# Nanobody mutations at a helical patch of thiamine diphosphokinase

The target was thiamine diphosphokinase from Bacillota, the enzyme that converts thiamine into the cofactor thiamine diphosphate.

Target sequence: MKPAVLVTPLSQEIPHVDNADYIGVDAGCLQILEQGFPLAFGVGDFDSMDPKMLEKLKQRASLTIHPVQKNETDSELALRLCQEKGYSPLILTGGLHGRIDHTIANIRLLMYRYENLILWETSQKMYCLCQGKHTIQNQYKHISFFAIEDSIITLEGFLYPLHQYDLKPDDILTVSNSILNKQAQITIDRGKVLCIESNVR

The binder was a 118-residue nanobody, numbered here sequentially along the chain rather than by an antibody scheme.

Starting sequence: QVQLVQSGGGLVQAGGSLRLSCAASVRNFRGLIVGWYRQAPGKQRELVADIIGTVNAYYADSGKGRFTISRDNAKNTVYLQMNRLKPEDTAVYYCHAEPIYNSDDPAWGQGTQVTVSS

The predicted pose of the binder on its target:
């Protein structure tokens, strides 16, 4: 499936993802263009954008413009449209910046609504892992696991290994682990976990 | 204050080519939408092409398929390659720049004559 990189106004760096489409959320459209990426389409109310610039954008990109008083955020709409178009994974930039209540909302979308969502920033990323065996490359200093629901996990190739450990949603044992070599494996026999990779100390 | 200095232009036979250049004296060239307008005698100034970033180019119908806009952010310069020129392309060509994130204080180049003879 084709990846989608969703760029919000709070985005700083835009990742280069092979074979991806770049989707702008409000002013995120301008960041995509400025940074030299092709804009596939834009979504939002565009209420803070200069009207002359909005007209230029309409002439060269497909925009889905919503009224100010709608039932979902512009990021939620963008995620829904990308899912309907068959994009996977969905990579949202700027979703971990700004107000903490918005950050919590985005994390809840990841945990409960969009299993193929990655909340991405330069120094950290967040995604969900379902039942099965997953190989994780050693690209970040720290890696943490949180149970979304009661989970049984095995960690191999980590600084702090685990074998068939009963990870509960309130358990914080698996914070700030590290991968020892080029890669490590997590096996989820039951449940679902939130994975956070970070270079932030 | 953005200053735009144009070069290129002149007289060419129909079917020929010209390349226009425009250098900007500005700190944040990357943050500008840059492009070209033209004005024939007795006519209004009209957009020819503009570009946002290095890949999002827009062309007016009059030059679509014949003109190519590009930019070099390292040199703060925008280019218009004009191929298969027609007498109808005869005009004064103006470089244009404005900030992407607002439309305040647009800048214009001094203009350069392009004349296409039959």
């Amino acid at each position: 499936m084709k990846p989608a990189v969703l760029v919000t106004p709070l985005s700083q760096e835009i990742p280069h993802v092979d074979n991806a489409d770049y989707i702008g959320v409000d002013a995120g459209c301008l960041q995509i263009l400025e940074q030299g990426f092709p804009l596939a389409f834009g979504v939002g109310d565009f209420d803070s954008m200069d009207p002359k610039m909005l007209e230029k954008l309409k002439q060269r990109a497909s925009l889905t413009i919503h009224p100010v008083q709608k039932n979902e955020t512009d990021s939620e709409l963008a995620l829904r449209l990308c899912q309907e178009k068959g994009y996977s994974p969905l990579i949202l930039t700027g979703g971990l910046h700004g107000r903490i209540d918005h950050t919590i909302a985005n994390i809840r979308l990841l945990m409960y609504r969009y299993e193929n969502l990655i909340l991405w920033e330069t120094s950290q990323k967040m995604y969900c892992l379902c039942q099965g065996k997953h190989t994780i490359q050693n690209q970040y200093k720290h890696i943490s696991f949180f149970a979304i629901e009661d989970s049984i996990i095995t960690l191999e190739g980590f600084l702090y290994p685990l074998h068939q450990y009963d990870l509960k949603p309130d358990d914080i044992l698996t914070v700030s682990n590290s991968i020892l070599n080029k890669q490590a494996q997590i096996t989820i026999d039951r449940g679902k976990v939130l994975c956070i990779e970070s270079n932030v100390r | 204050q953005v200053q735009l200095v144009q070069s290129g232009g002149g007289l060419v036979q129909a079917g020929g080519s010209l390349r226009l250049s425009c250098a900007a004296s500005v700190r944040n060239f990357r943050g500008l939408i840059v492009g070209w307008y033209r004005q024939a005698p007795g006519k209004q100034r009209e957009l020819v092409a503009d570009i946002i970033g290095t890949v999002n180019a827009y062309y007016a119908d009059s030059g679509k398929g014949r003109f190519t806009i590009s930019r070099d952010n390292a040199k703060n310069t925008v280019y218009l390659q004009m191929n298969r020129l027609k007498p109808e392309d005869t005009a004064v060509y103006y470089c244009h720049a404005e900030p992407i994130y607002n439309s305040d204080d647009p800048a214009w180049g001094q203009g350069t004559q392009v004349t296409v003879s039959s």

The site comprised two helical stretches of the target and their neighbouring loops. One stretch presented hydrophobic Leu30 and Leu33 beside acidic Glu34, followed by a loop from Gly36 to Leu39. The other presented Lys52, Met53, Lys56 and Gln59, flanked by Asp50 and Arg60. All structures and binding effects described here are model predictions, and experiments might show something different.

In the starting complex, the binder's Arg30 in CDR1 formed a salt bridge with target Glu34, and its Ile33 lay against target Lys56. In CDR2, binder Asp50 paired with target Lys56 and Arg60, while Ile52 and Asn56 rested on target Leu33 and Arg60. In CDR3, Ile100 and Tyr101 covered target Leu30. Each trial added mutations to the best design so far, called the template.

## CDR2 and the contacts around it

Trial 1, I52V+G53N, was predicted to weaken binding severely. Binder Ile52 had sat against target Leu33 and Arg60, with Gly53 just grazing Leu33 and Glu34. The variant had no reliable docked position, so its new contacts could not be read. Valine removes only a little hydrophobic surface, whereas asparagine adds a side chain where there was none and restricts the backbone.

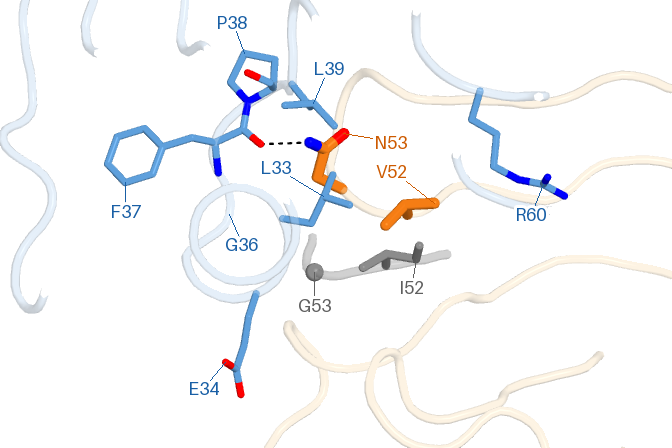
I52V+G53N near target Leu33, Glu34 and Arg60, with old side chains in gray, new ones in orange and target residues in blue. The close-ups each come from a single predicted structure, whose polar contacts are dashed; the text goes by what most predictions agree on, which may be fewer bonds.

In trial 2, I52Y+T54S also brought a large predicted weakening, with no trustworthy pose. Binder Thr54 had only brushed target Gly36, so its methyl group seemed a small loss. A tyrosine ring may have been too bulky for the space beside target Leu33 and Arg60, though the mutations were not separated.

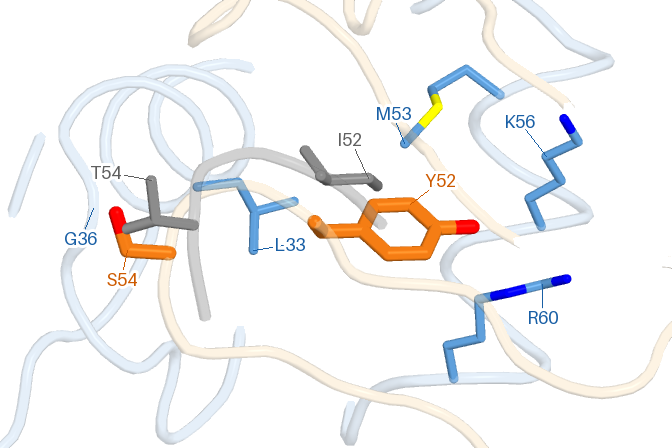
I52Y+T54S with target Leu33, Gly36 and Arg60.

Trial 3 combined R30Y+G53N+S103N, and predicted binding was again much weaker. The binder gave up the Arg30 salt bridge to target Glu34, lost Gly53 once more, and changed CDR3's Ser103, which had lain at the edge of target Asp50. No convincing complex emerged to show which change mattered.

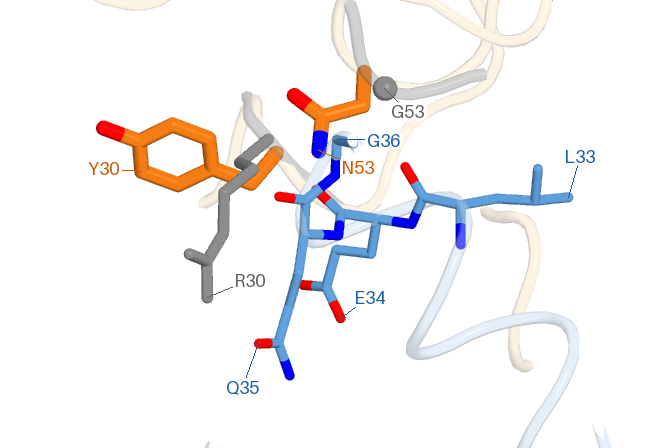
G53N and R30Y laid onto the template's pose, near target Leu33, Glu34 and Gly36.

With R30A+D50T+Y101Q, trial 4 was predicted to weaken binding drastically. It removed the binder's charged partners for target Glu34, Lys56 and Arg60, along with the Tyr101 ring that had covered target Leu30 and hydrogen-bonded to Glu34. Losing so much at once plausibly explained why the nanobody could not be placed with confidence.

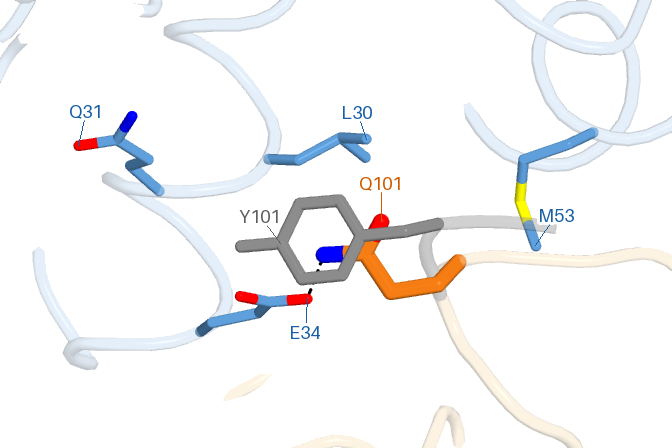
Y101Q with target Leu30, Gln31 and Glu34.

Trial 5, I52A+T54N, was predicted to weaken binding, though less severely. Binder Ala52 still touched target Leu33 but no longer reached Arg60, and binder Asp50 lost its salt bridge to target Lys56. The new Asn54 hydrogen-bonded to the backbone of target Gly36, and other hydrogen bonds appeared nearby. These evidently did not compensate, perhaps because alanine left too little hydrophobic bulk. The starting design remained the template.

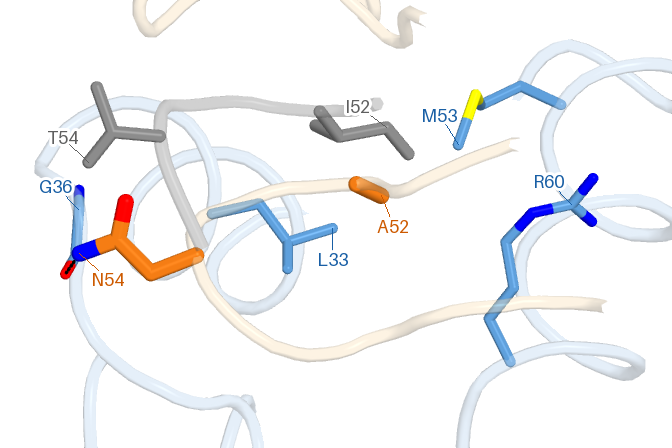
I52A+T54N with target Leu33, Gly36 and Arg60.

## Around target Glu34

Trial 6, G31A+Y101W, was predicted to strengthen binding. Binder Gly31 had hardly met target Glu34, whereas alanine's methyl group lay against it. Trp101 preserved the tyrosine's contacts with target Leu30 and Glu34, including the hydrogen bond, and extended to Gln31. An indole suits such a spot because it combines a broad nonpolar face with a hydrogen-bond donor. Binder Asn28 also gained a hydrogen bond to target Glu34, although binder Asp50 let go of target Lys56. The pair shared the credit, and both entered the template.

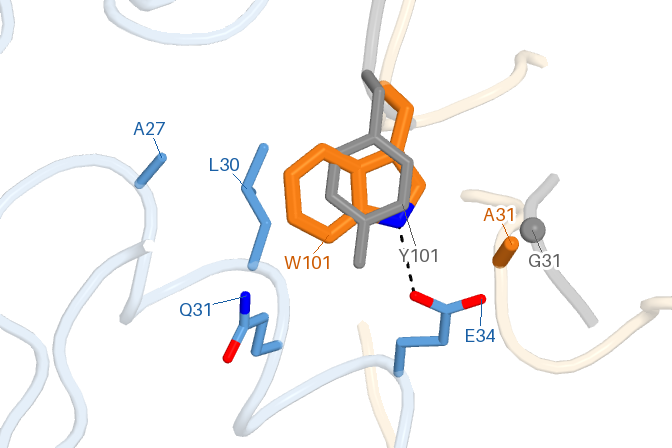
Y101W+G31A with target Leu30, Gln31 and Glu34.

For N28Y+A31Y+Y58L in trial 7, the prediction was far weaker binding. Large rings replaced binder Asn28 and Ala31, both in contact with target Glu34, while CDR2 lost the Tyr58 ring that had rested on target Gln59 and Arg60. Crowding around Glu34 was a reasonable suspicion, but there was no dependable pose in which to check it.

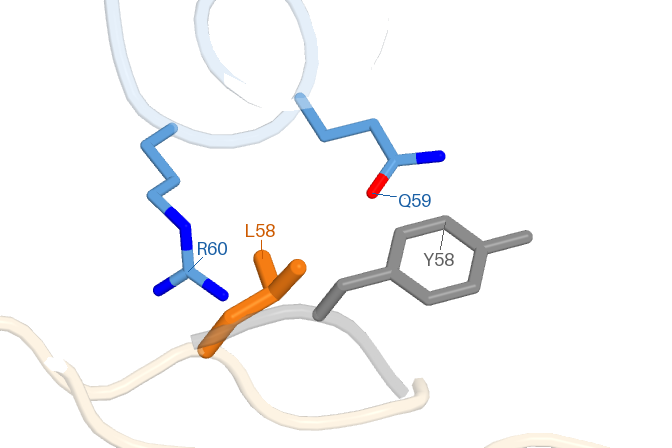
Y58L with target Gln59 and Arg60.

Trial 8, R30P+D50E+Y58A, was likewise predicted to weaken binding greatly, and its placement was uncertain. Proline constrained CDR1 where Arg30 had touched target Glu34, and alanine stripped away the ring beside target Gln59 and Arg60. Glutamate kept the charge of binder Asp50 but lengthened its reach, possibly misaligning the salt bridge to target Arg60.

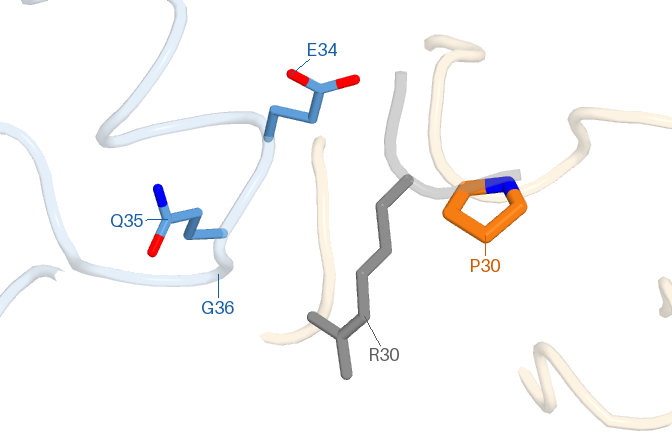
R30P with target Glu34, Gln35 and Gly36.

R30N+P99N, in trial 9, was predicted to strengthen binding. Binder Arg30 had by then only been leaning on target Glu34, and Asn30 kept that contact while adding a hydrogen bond to the glutamate's backbone. In CDR3, Pro99 had made no consistent contact and Asn99 only skimmed target Met53, but neighbouring Glu98 now settled against target Lys56. Removing the proline may have let the loop adjust. Both mutations were carried forward.

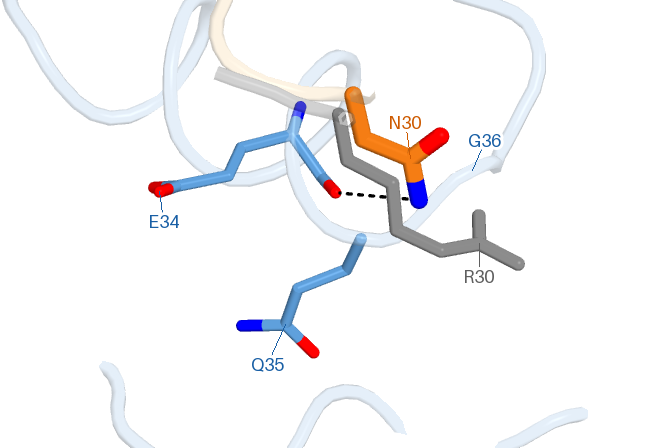
R30N with target Glu34, Gln35 and Gly36.

## The flanks of the site and target Leu33

Trial 10, N56E+Y58L+W101Y, left predicted binding about the same. Binder Glu56 lost the asparagine's hydrogen bond to the backbone of target Arg60 and made only glancing contact, while Leu58 lay against Arg60 as tyrosine had. Tyr101 gave up target Gln31 but held Leu30 and Glu34. The contacts did not explain why these losses cost so little. Still, either ring appeared workable at binder position 101, and Y58L now looked a less likely culprit in trial 7. The template was unchanged.

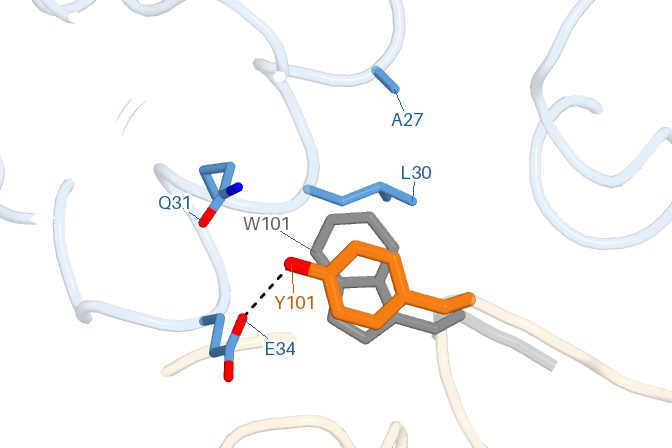
W101Y with target Leu30, Gln31 and Glu34.

In trial 11, F29Y+S103T made no appreciable difference to predicted binding and was not kept. Binder position 29 had no lasting target contact with either ring. Thr103 retained the hydrogen bond that serine now made to target Asp50 and added contact with Met53, consistent with keeping a hydroxyl while gaining a methyl group.

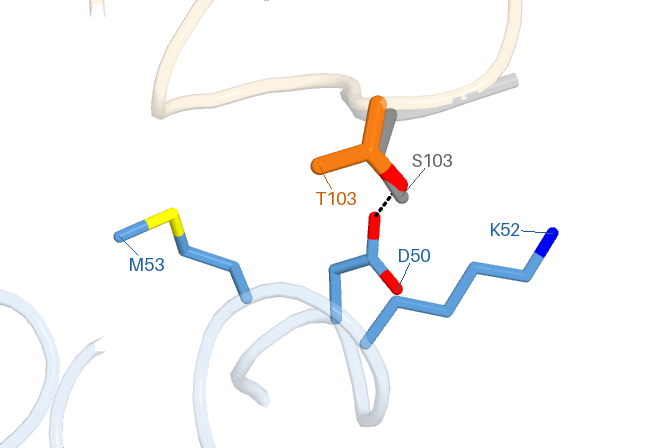
S103T with target Asp50, Lys52 and Met53.

Trial 12, D50N+G53N, was predicted to weaken binding sharply. At binder position 50, the salt bridge to target Arg60 became a hydrogen bond from a neutral amide. Asn53 bonded to the backbone of target Leu33 and Phe37, but binder Asn30 and Asn56 lost their hydrogen bonds to the backbone of target Glu34 and Arg60. This suggested that filling the glycine's space had disturbed neighbouring contacts, although the missing charge could equally have been responsible.

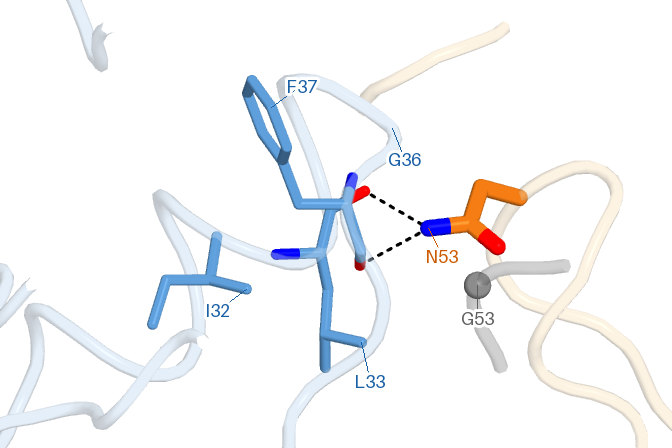
G53N with target Leu33, Gly36 and Phe37.

With I52V+S103T in trial 13, predicted binding was essentially unchanged. Binder Val52 kept target Leu33 but not Arg60, while Thr103 bonded to target Asp50 and touched Lys52 and Met53. Binder Asn30 lost its hydrogen bond, and Glu98 its packing against target Lys56. The template stayed, but this tolerance of valine pointed toward G53N as the problem in trial 1.

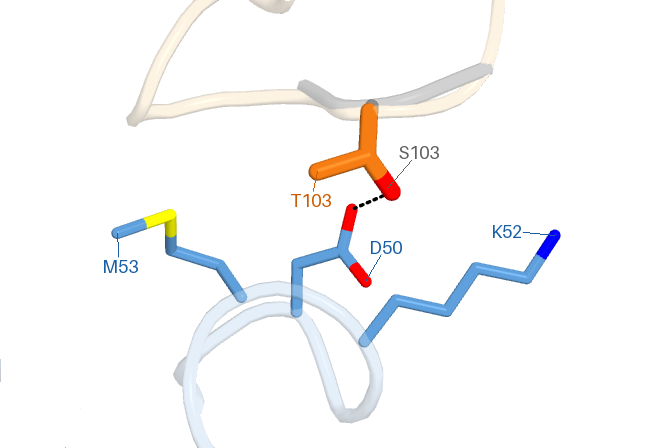
S103T with target Asp50, Lys52 and Met53.

Trial 14, I52V+S103P, was also predicted to be roughly neutral and was set aside. Here binder Val52 reached both target Leu33 and Arg60. Pro103 had no hydroxyl to offer target Asp50 and simply rested against it, while binder Asp104 gained a salt bridge to target Lys52. That new pairing may have offset the lost hydrogen bond.

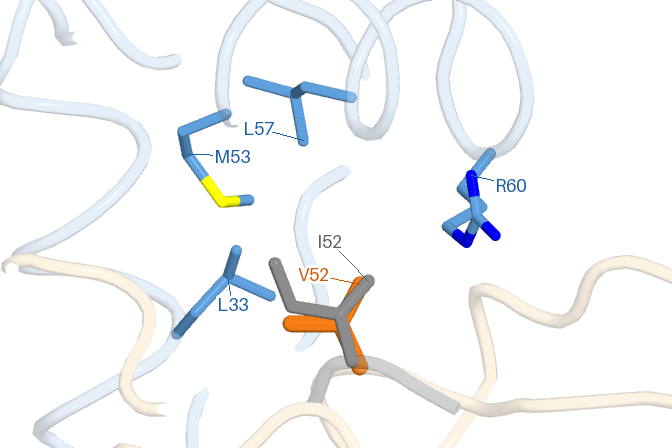
I52V with target Leu33, Met53 and Arg60.

## Between the two helices

Much weaker binding was predicted for trial 15, N30H+I52M+I100H. Binder His30 kept the hydrogen bond to the backbone of target Glu34, and Met52 added Lys56 to the isoleucine's contacts. The conspicuous change was in CDR3, where Ile100 had spanned target Leu30, Glu34 and Met53, and His100 met only Leu33. A polar ring was probably a poor substitute on this largely hydrophobic surface, though it was never tested alone. Binder Asn28 also lost its bond to target Glu34.

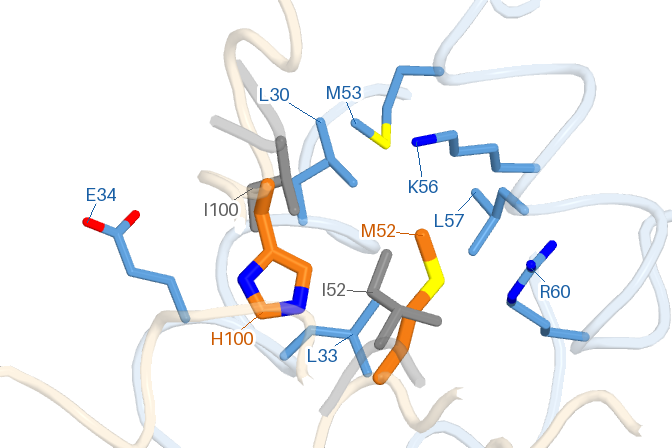
I52M and I100H with target Leu30, Leu33, Met53 and Arg60.

Trial 16, N30R+I52V, neither strengthened nor weakened predicted binding noticeably, so the template stood. Binder Val52 preserved the contacts with target Leu33 and Arg60. Arg30 touched target Glu34 without asparagine's hydrogen bond, and Trp101 lost its packing there. The small cost of restoring arginine hinted that P99N had contributed to the gain in trial 9.

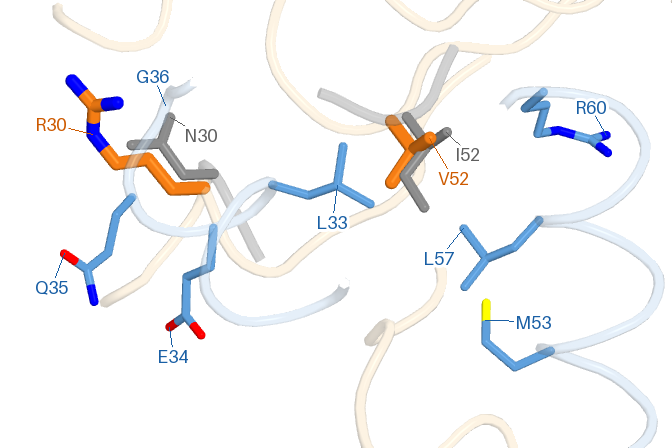
I52V+N30R with target Leu33, Glu34 and Arg60.

In trial 17, I52V+E98I+S103T was predicted to strengthen binding. Binder Glu98 had touched target Met53 and formed a salt bridge with Lys56, whereas Ile98 lay against Lys52. Target Lys56 now paired with binder Asp50 and accepted Tyr37, a framework residue, as a hydrogen-bonding partner. Binder Val52 held target Leu33, and Thr103 bonded to target Asp50 and, through its backbone, to Lys52. Because I52V+S103T had been neutral on the same template, E98I made the difference in this combination. Removing the glutamate may have freed target Lys56 for better-placed partners. All three mutations were kept.

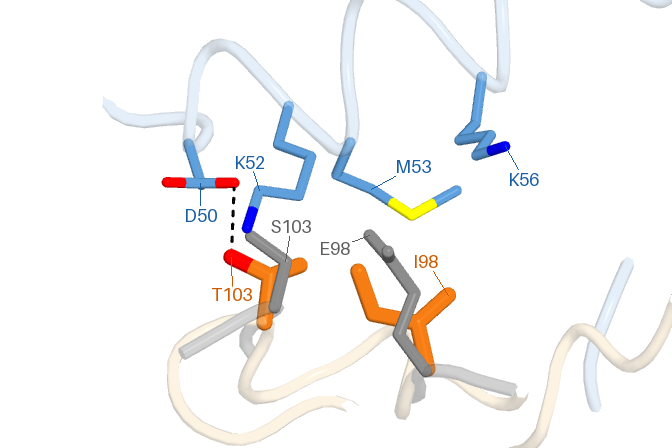
S103T and E98I with target Asp50, Lys52, Met53 and Lys56.

## The assembled interface

The design from trial 17 was the best overall, carrying R30N+G31A+I52V+E98I+P99N+Y101W+S103T. It was predicted to bind much more strongly than the starting nanobody, with a confidently modelled interface.

Final sequence: QVQLVQSGGGLVQAGGSLRLSCAASVRNFNALIVGWYRQAPGKQRELVADIVGTVNAYYADSGKGRFTISRDNAKNTVYLQMNRLKPEDTAVYYCHAINIWNTDDPAWGQGTQVTVSS

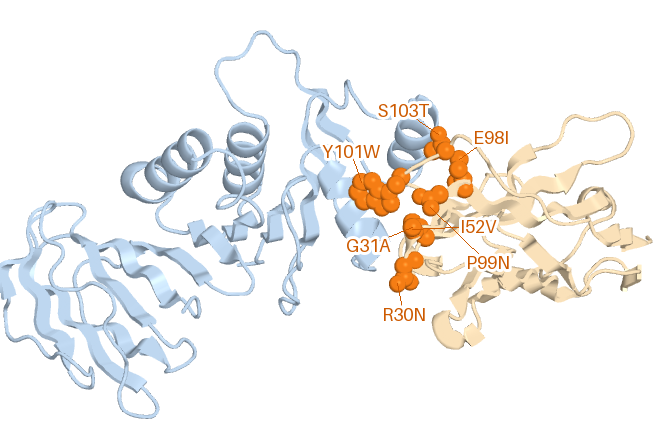
The final complex, with the target in pale blue, the binder in pale orange and side chains that differ from the start as orange spheres.

## What the target wants from a binder

The predictions favored hydrophobic cover for target Leu30, Leu33 and Met53, supplied by binder Ile33, Ile100 and a branched aliphatic residue, isoleucine or valine, at position 52. Around target Glu34, they favored a small Ala31 and hydrogen-bond donors, namely Asn28 and tryptophan or tyrosine at binder position 101. Target Lys56 and Arg60 were best served by binder Asp50, supported by Tyr37 and by isoleucine rather than glutamate at position 98. Binder positions 30, 56, 58 and 103 allowed some variation, with Thr103 a good chemical match for target Asp50.

The changes to avoid were asparagine in place of binder Gly53, replacement of binder Asp50, alanine or a bulkier side chain at position 52, histidine at 100, and large rings at 28 and 31. Each appeared only alongside other mutations, so these cautions remain inferences about predicted binding.